Researcher: The target is N-acyl homoserine lactonase from Ruegeria, with this sequence: MSLAVLDYGLFKVHSNGRIIGISGFAIQTDENETILVDTGLPEKYATNAQSASEEDRLDEFGEVLECKPDNLPAAQLAKLGLTSEDVTLHVCTHTHIDHVGGLHAFPEAPILISANERKLAKPLYWGNARPIDWPECDYLQVEGDVRVMTQRSSISNPKLGAKCHRRCRNTPKDAL
The starting design, a 78-residue minibinder, reads: MSKSKLVIVELDRYKKKDGKEVYVKTPLSLAAILVVISEEDFLELMKDLAKDLEEQGIKFKIVVYDEDDEVLFEREYR

In silico complex, binder last:
Amino acid sequence: MSLAVLDYGLFKVHSNGRIIGISGFAIQTDENETILVDTGLPEKYATNAQSASEEDRLDEFGEVLECKPDNLPAAQLAKLGLTSEDVTLHVCTHTHIDHVGGLHAFPEAPILISANERKLAKPLYWGNARPIDWPECDYLQVEGDVRVMTQRSSISNPKLGAKCHRRCRNTPKDAL
Amino acid sequence: MSKSKLVIVELDRYKKKDGKEVYVKTPLSLAAILVVISEEDFLELMKDLAKDLEEQGIKFKIVVYDEDDEVLFEREYR
């Protein structure tokens, strides 16, 4: 099994001036599965980051210092000799727009996510981030409270034994 | 259910932008991934990542915490 760090770009926080790397991971298992952890910013940011930030009101929280076509998840996977079609599972760490923005590029892979994060009636973090349009796919939801770890502020543990809440047609419970 | 385990990764590294090195911080909660891979396998992946980054000369800091803020793994190359 192997792990690679994906470079989705840079974000500078207005309130403290810190530069945060927008990162994901690609994990390749011995069973020929590719797990993609997070998907970066929406593709429009790689075309015009300022316009996209204003549209989504992300510019109220910081500045996207870097998001190029090379920072998109498909381009990062290509550096590993992988395509988006090789992705067999997504893991979403949290629902900030710079971590879930590329999910639509992978329409067939199921998404593993906290049940609390999946409830996107309101953005939980960064205030004005708009709810994403969730893709039509299988969701593997983990019970429990999840919080975004910005500098280790607070953490709630998910419960093991998550159930698929959508299309549970022999979804492998033991693969969870 | 016993207490759920939560794994927090801080992956800090230097990244090149406009010919200069920039220090980037990347704290992530990866607890959901432990539904599909073991903690032992995850920690081996972090050990292998640290070795690979060091062999490439990439400056980094990796820290993995449990739910009690105790360090499960730490590696730094400066």
Everything said here about structure or binding is computed: a model's predictions, not a laboratory assay, decide how each variant is labelled.

Researcher: Say K5V and A32V go into the binder together. Is the predicted result a gain, a loss or no real change?

Modeller: A loss, and a large one, by prediction. In the template, K5 sits in the loop before the first strand and has no steady contact with the target. A32, on the first helix, packs against the target's L112. With both mutations in, the model no longer settles on a pose, so there are no new contacts to read. Valine is still hydrophobic at 32, so the contacts don't explain the drop, and the pair can't be separated. The template stays as it is.

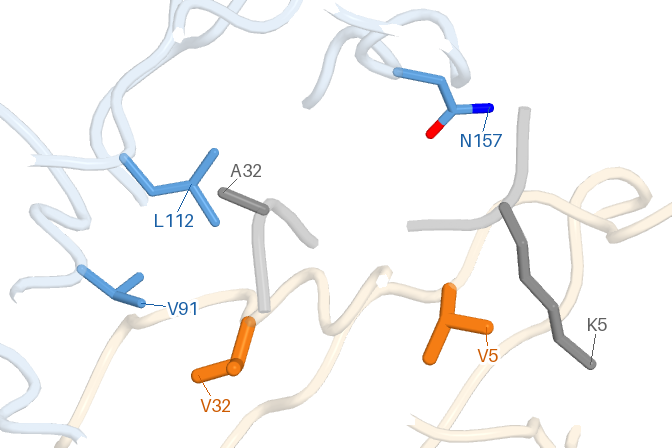
Close-up of K5V and A32V laid onto the earlier design's pose, old side chains gray, new ones orange, and the target's V91, L112 and N157 blue. These views use one predicted model apiece and draw its polar contacts as dashes; the description keeps to bonds found in a majority of the models.

Researcher: What about L28Q with L45F? Does that pair improve the predicted affinity for the target?

Modeller: No, predicted affinity drops sharply. L28, on the second strand, packs on the target's F25. L45, on the second helix, covers the target's M1, S2 and L3. The variant has no settled pose, so neither new side chain can be placed. One likely contributor is polarity: glutamine is a poor match for the greasy face of F25. L45F may also contribute, since nothing here isolates either mutation. The template is unchanged.

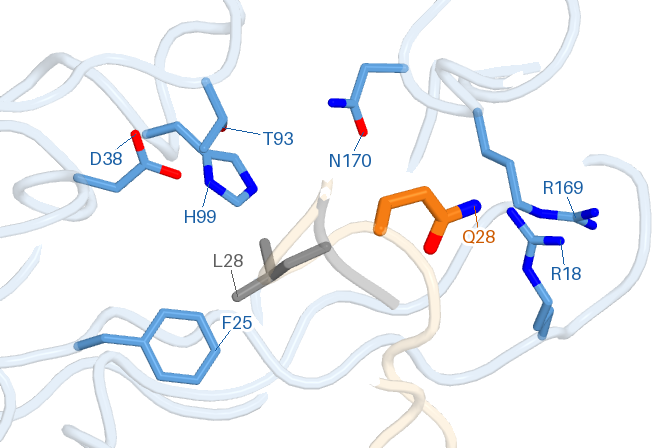
Close-up of L28Q, with the target's R18, F25, D38, T93, H99, R169 and N170.

Researcher: Is L6F plus I33V an upgrade over the template for binding?

Modeller: It's predicted to be a sideways move. L6, on the first strand, packs on the target's I155, while F6 only grazes the target's R147. On the first helix, I33 packs on the target's I27, and V33 leans on V37 instead. Elsewhere, the binder's V35 picks up the target's L112, but A32 loses it, K17 loses L65, and T26 gives up its H-bond to S23. The modest gains and losses may roughly cancel. The template stays.

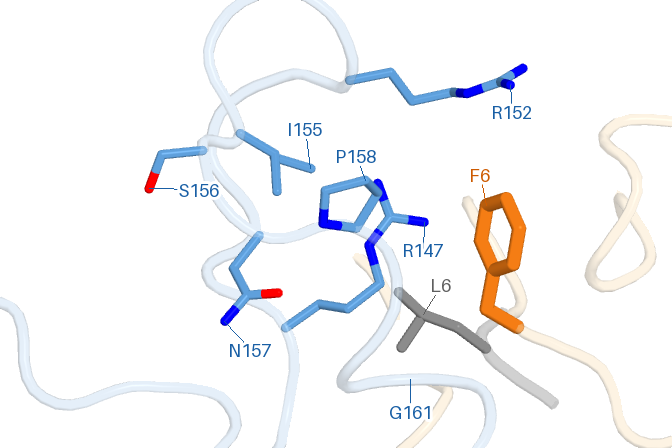
Close-up of L6F, with the target's R147, R152, I155, S156, N157, P158 and G161.

Researcher: V36L and D41E: keep or toss, binding-wise?

Modeller: Either; predicted binding is about the same, so the template carries on without them. V36, on the first helix, packs on the target's L89. The larger L36 reaches I35, L89 and L112. D41, on the second helix, packs on the target's M1, which E41 only brushes. The pose also shifts, and K17 loses its salt bridge with the target's E66. The extra hydrophobic contact at 36 may be offset by losses like that one.

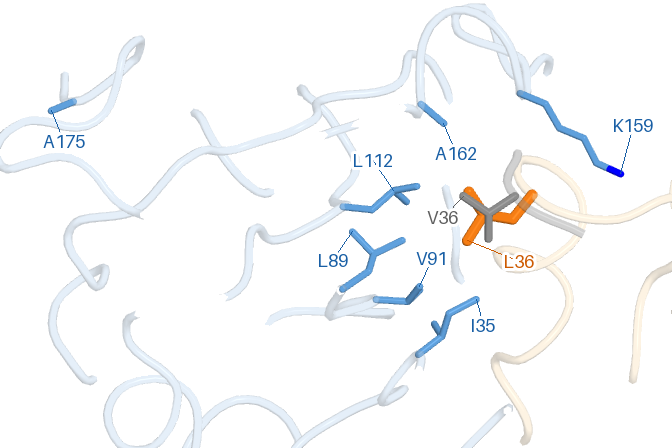
Close-up of V36L, with the target's I35, L89, V91, L112, K159, A162 and A175.

Researcher: Assuming a variant with V36L and Y65L were built, would it beat the template at binding the target?

Modeller: Probably not; it's predicted to fall far short. Y65, on the third strand, packs on the target's R152 in the template, and V36 packs on L89. The variant yields no settled pose, so the new contacts are unknown. V36L was neutral alongside D41E, which turns suspicion towards Y65L. Leucine lacks tyrosine's aromatic ring and hydroxyl, but the two mutations could also clash only in combination. The template holds.

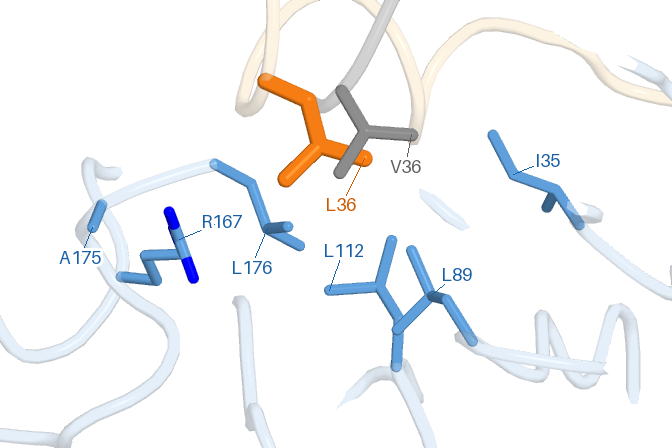
Close-up of V36L in the variant that also carries Y65L, with the target's I35, L89, L112, R167, A175 and L176.

Researcher: Say we engineer L45A and D69E into the binder. Gain, loss or no real change?

Modeller: A predicted loss, plain rather than drastic. L45 packs on the target's M1, S2 and L3, but A45 merely grazes M1 and L3. Alanine's small side chain probably leaves that hydrophobic patch thinly covered. D69, in a loop near the end of the chain, forms a salt bridge with the target's R152. E69 keeps the negative charge but only brushes R167. The pose shifts and Y65 loses R152 too, so the blame may be shared. The template is kept.

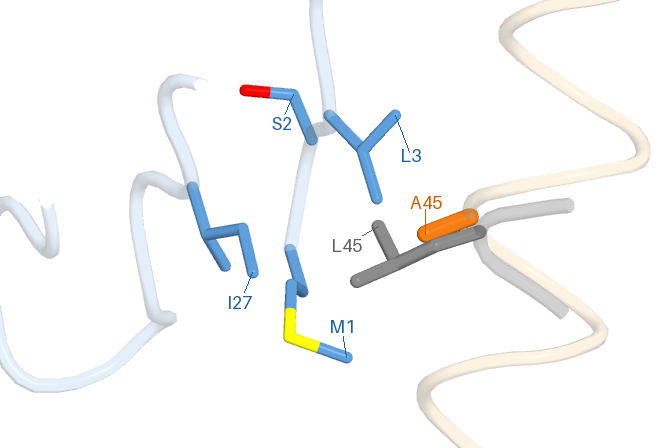
Close-up of L45A, with the target's M1, S2, L3 and I27.

Researcher: Does K25S together with A32L improve the binder's predicted affinity for the target?

Modeller: Yes, predicted affinity improves, and both mutations enter the template. K25, on the second strand, places a positive charge near the target's R18, although its backbone H-bonds with that of G21. S25 removes the like charge and has no steady contact in this pose. On the first helix, A32 reaches only L112, whereas L32 packs on the target's V91, I113, V142 and V146. Better filling of that hydrophobic pocket is a likely reason, with relief from the charge clash a possible second. The gain comes even though K15 loses D7 and K17 loses L10.

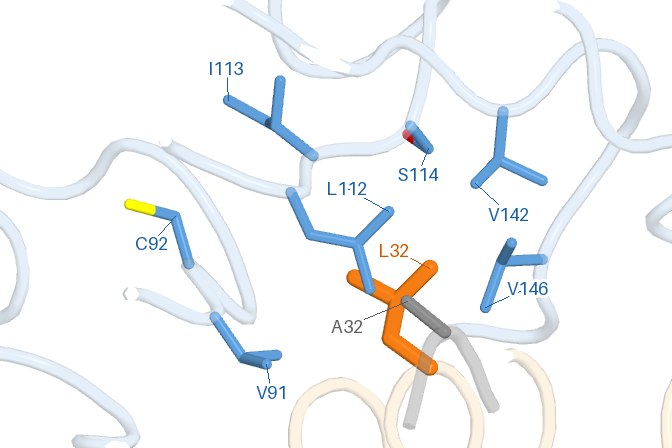
Close-up of A32L, with the target's V91, C92, L112, I113, S114, V142 and V146.

Researcher: Is L45V with Y65N an upgrade over the new template for binding?

Modeller: No, it's predicted to be a severe downgrade. In this template, L45 packs on the target's M1, S2, L3 and I27, while Y65 only brushes R147. The variant has no settled pose, so its contacts can't be compared. Valine is smaller than leucine and may cover the patch around M1 less well. Asparagine also removes the aromatic ring at 65, and the two effects can't be told apart. The template remains the one with S25 and L32.

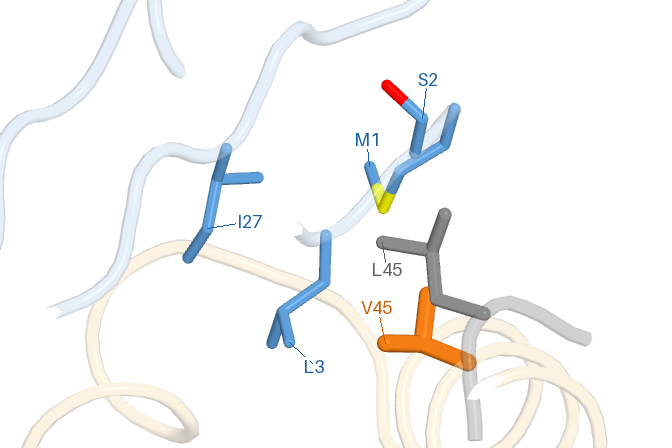
Close-up of L45V, with the target's M1, S2, L3 and I27.

Researcher: L32A and I33M: keep or toss, binding-wise?

Modeller: Toss; predicted binding worsens greatly. This puts alanine back at 32, where it only grazes the target's V91, T93 and V146 in place of leucine's broad packing. Next to it, I33 packs on I27 and V37, while M33 packs on L3 and I27. The pose shifts, and V36 loses the target's L89. The likeliest reason is the hydrophobic bulk lost at 32, though I33M may add to the damage. The template keeps L32 and I33.

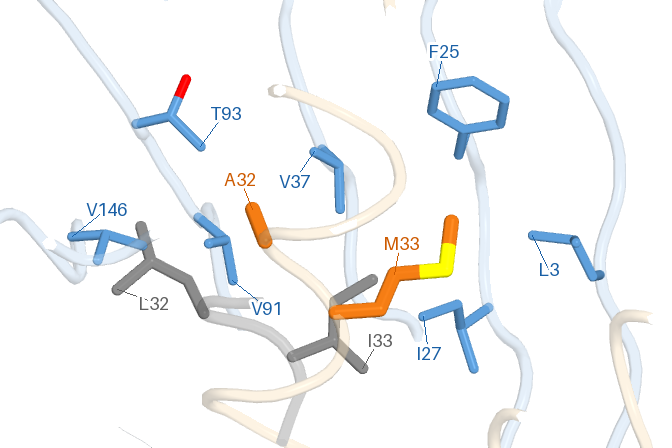
Close-up of L32A and I33M, with the target's L3, F25, I27, V37, V91, T93 and V146.

Researcher: Assuming the variant with P27Q and D69G were built, would it beat the template at binding the target?

Modeller: Most likely, yes, according to the prediction, so both mutations join the template. P27, on the second strand, packs on the target's M149, and Q27 packs on T150. D69 forms a salt bridge with the target's R147, yet G69 gives that up and only brushes R152. The pose shifts: I8 gains T150, K15 regains its salt bridge with D7, and K17 makes an H-bond to the backbone of L65. Those gains in charge pairing and H-bonding may outweigh the lost salt bridge, but the contacts don't show which mutation matters more.

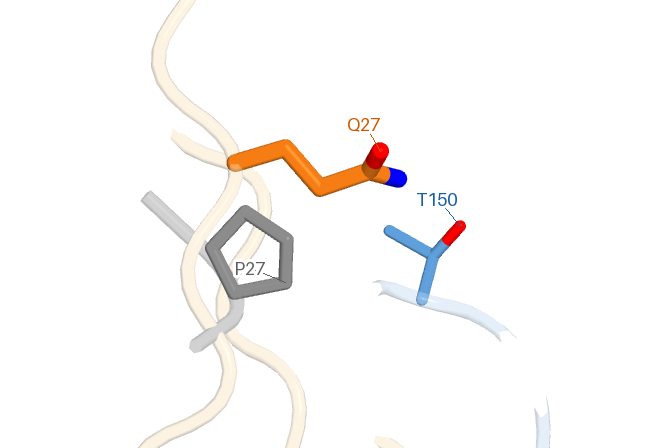
Close-up of P27Q, the old binder laid onto the new pose, with the target's T150.

Researcher: Say V24M and I37F go in. Gain, loss or no real change?

Modeller: A large predicted loss. V24, on the second strand, packs on the target's L10, and M24 moves to G21. I37, in the loop after the first helix, packs on M1. F37 actually touches more, namely M1, I27 and I35. But the pose shifts, and neighbouring S25 loses both its H-bond to the target's R18 and its backbone H-bond with I19. Disruption along that strand is a plausible cause, although the pairing leaves I37F under suspicion too. The template is unchanged.

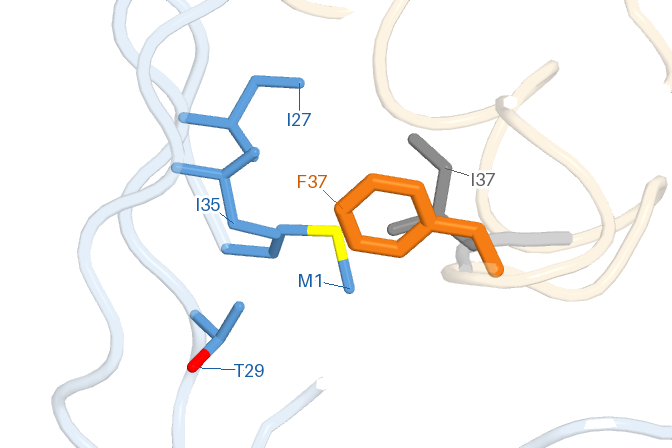
Close-up of I37F, with the target's M1, I27, T29 and I35.

Researcher: I'd like to know whether S4V with V24L improves the predicted affinity.

Modeller: No, predicted affinity falls a long way. S4, in the opening loop, only brushes the target's S156, and V4 has no steady contact. V24 again trades the target's L10 for G21, this time as leucine. With the shifted pose, L6 loses R147, I8 loses T150, and K17 loses its H-bond to the backbone of L65. A larger side chain at 24 may not fit well there, but S4V hasn't been tested apart from it. The template keeps S4 and V24.

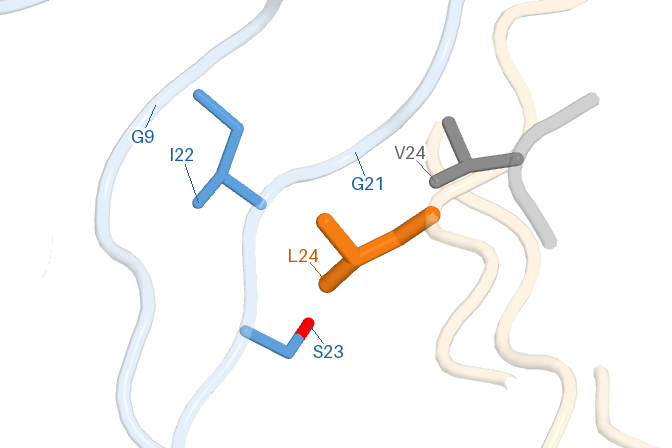
Close-up of V24L, the old binder laid onto the new pose, with the target's G9, G21, I22 and S23.

Researcher: Is K15R plus I33L an upgrade over the template for binding?

Modeller: Yes, it's a predicted upgrade, and both mutations are carried forward. K15, on the first strand, forms salt bridges with the target's D7 and E66. R15 keeps both and also packs on L10. I33 packs on I27, while L33 covers I27 and V37. K17 gains L10 as well, though it loses its salt bridge with E66, and I8 loses T150. Keeping the positive charge while adding hydrophobic contact is a reasonable explanation, shared between the two mutations.

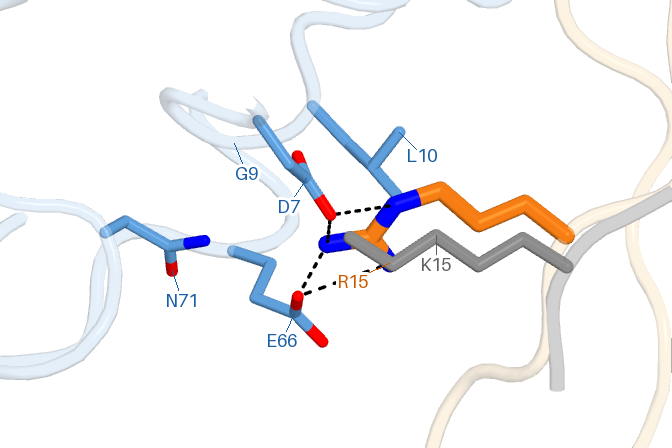
Close-up of K15R, with the target's D7, G9, L10, E66 and N71.

Researcher: S2E and Q27A: keep or toss, binding-wise?

Modeller: Either; predicted binding is essentially unaffected, so the template stays put. Position 2, near the start of the chain, has no steady target contact as serine or as glutamate. Q27 packs on the target's M149, while A27 only grazes T150. V22 picks up I19 elsewhere. The side chain at 27 probably contributes little in this pose, since trimming it costs nothing noticeable.

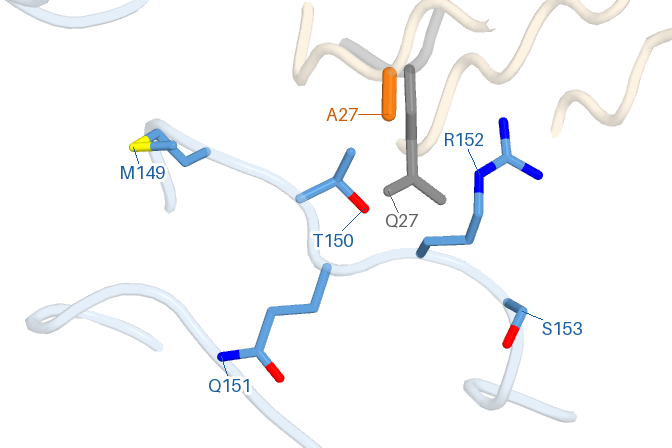
Close-up of Q27A, with the target's M149, T150, Q151, R152 and S153.

Researcher: Would a variant with K3S and A31Y, if built, beat the template at binding the target?

Modeller: Probably not; they're predicted to be even. K3 sits in the opening loop without steady contact, and so does S3. On the first helix, A31 brushes the target's V146, and the much larger Y31 only brushes S114 and E143. The pose shifts, costing Q27 its contact with M149 and S29 its H-bond to the backbone of R147. Tyrosine's added size seems to find no solid partner here. The template keeps K3 and A31.

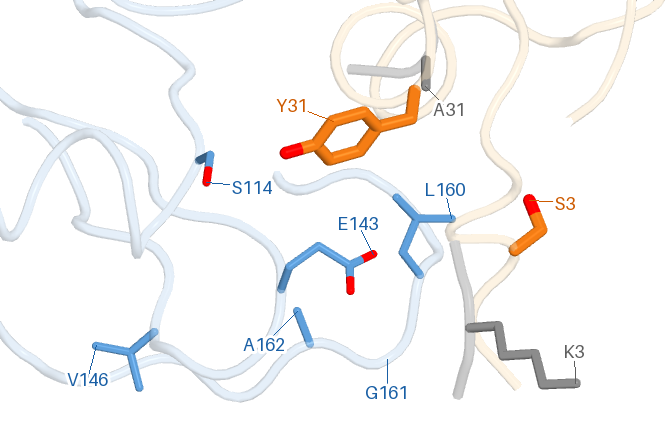
Close-up of K3S and A31Y, with the target's S114, E143, V146, L160, G161 and A162.

Researcher: Say K17P and L33F are introduced. Gain, loss or no real change?

Modeller: A large predicted loss. K17, on the first strand, packs on the target's L10 and L65 and H-bonds to the backbone of L65. P17 has no steady contact at all. F33, by contrast, still packs on I27 and V37, just as L33 does. The pose shifts, and S25 loses its H-bonds with the target's R18 and I19. The contacts point to K17P, since proline's short, nonpolar side chain can't replace lysine's, but L33F isn't cleared. The template stands.

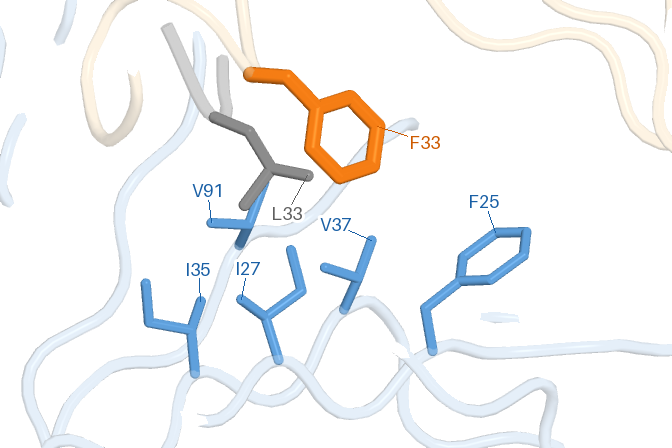
Close-up of L33F, with the target's F25, I27, I35, V37 and V91.

Researcher: And D12L with K17Y: does predicted affinity improve?

Modeller: No, predicted affinity is steady. Position 12, on the first strand, has no steady target contact before or after. Y17 packs on the target's L10, L65 and E66 and keeps the H-bond to the backbone of L65. V35 loses L112 as the pose shifts. Tyrosine is large and can H-bond, so it seems able to do lysine's job here without improving on it. The template keeps D12 and K17.

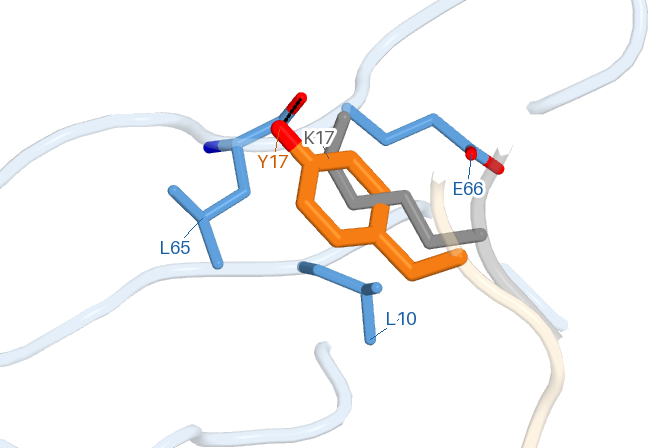
Close-up of K17Y, with the target's L10, L65 and E66.

Researcher: Which design stands as the overall best, then?

Modeller: The template carrying K15R, K25S, P27Q, A32L, I33L and D69G. It's predicted to be far better than the starting design, with a confident interface: MSKSKLVIVELDRYRKKDGKEVYVSTQLSLALLLVVISEEDFLELMKDLAKDLEEQGIKFKIVVYDEDGEVLFEREYR

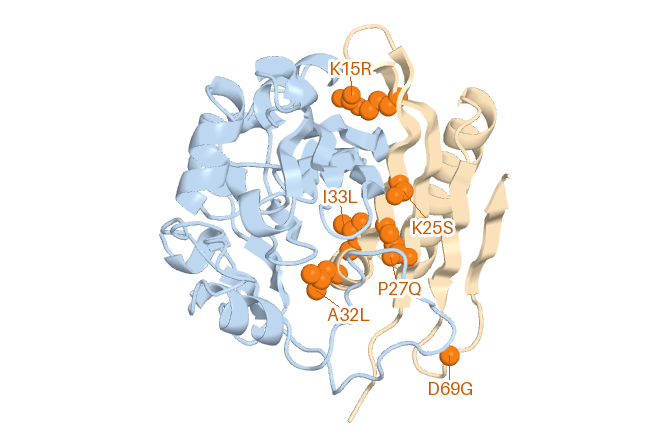
The whole final complex, target pale blue and binder pale orange, with the side chains that differ from the start as orange spheres.

Researcher: What does this target want from a binder?

Modeller: The predictions favor a hydrophobic core flanked by polar and charged contacts. On the first helix, position 32 favors leucine, which fills the space among the target's V91, I113, V142 and V146; both variants with a smaller residue there fare far worse. Position 33 suits leucine over I27 and V37, while V36 covers L89. On the second helix, keep L45 against M1, S2 and I27: phenylalanine, alanine and valine all appear in losing variants, though always with a partner mutation.

On the first strand, position 15 wants a positive charge for D7 and E66. Position 17 wants a long or large side chain that packs on L10 and L65 and H-bonds to the backbone of L65; lysine and tyrosine both serve, but proline looks risky. On the second strand, V24 is best left alone, L28 should probably stay hydrophobic against F25, and S25 suits the neighbourhood of the target's R18 better than a like-charged lysine appears to.

Position 27 is forgiving, and an acid at 69 isn't essential. Y65 is worth keeping, because both variants that replace it fall far short, again with partners. Avoid shrinking the hydrophobic contacts, placing positive charge beside R18, or counting on bulk at 31 to find a partner.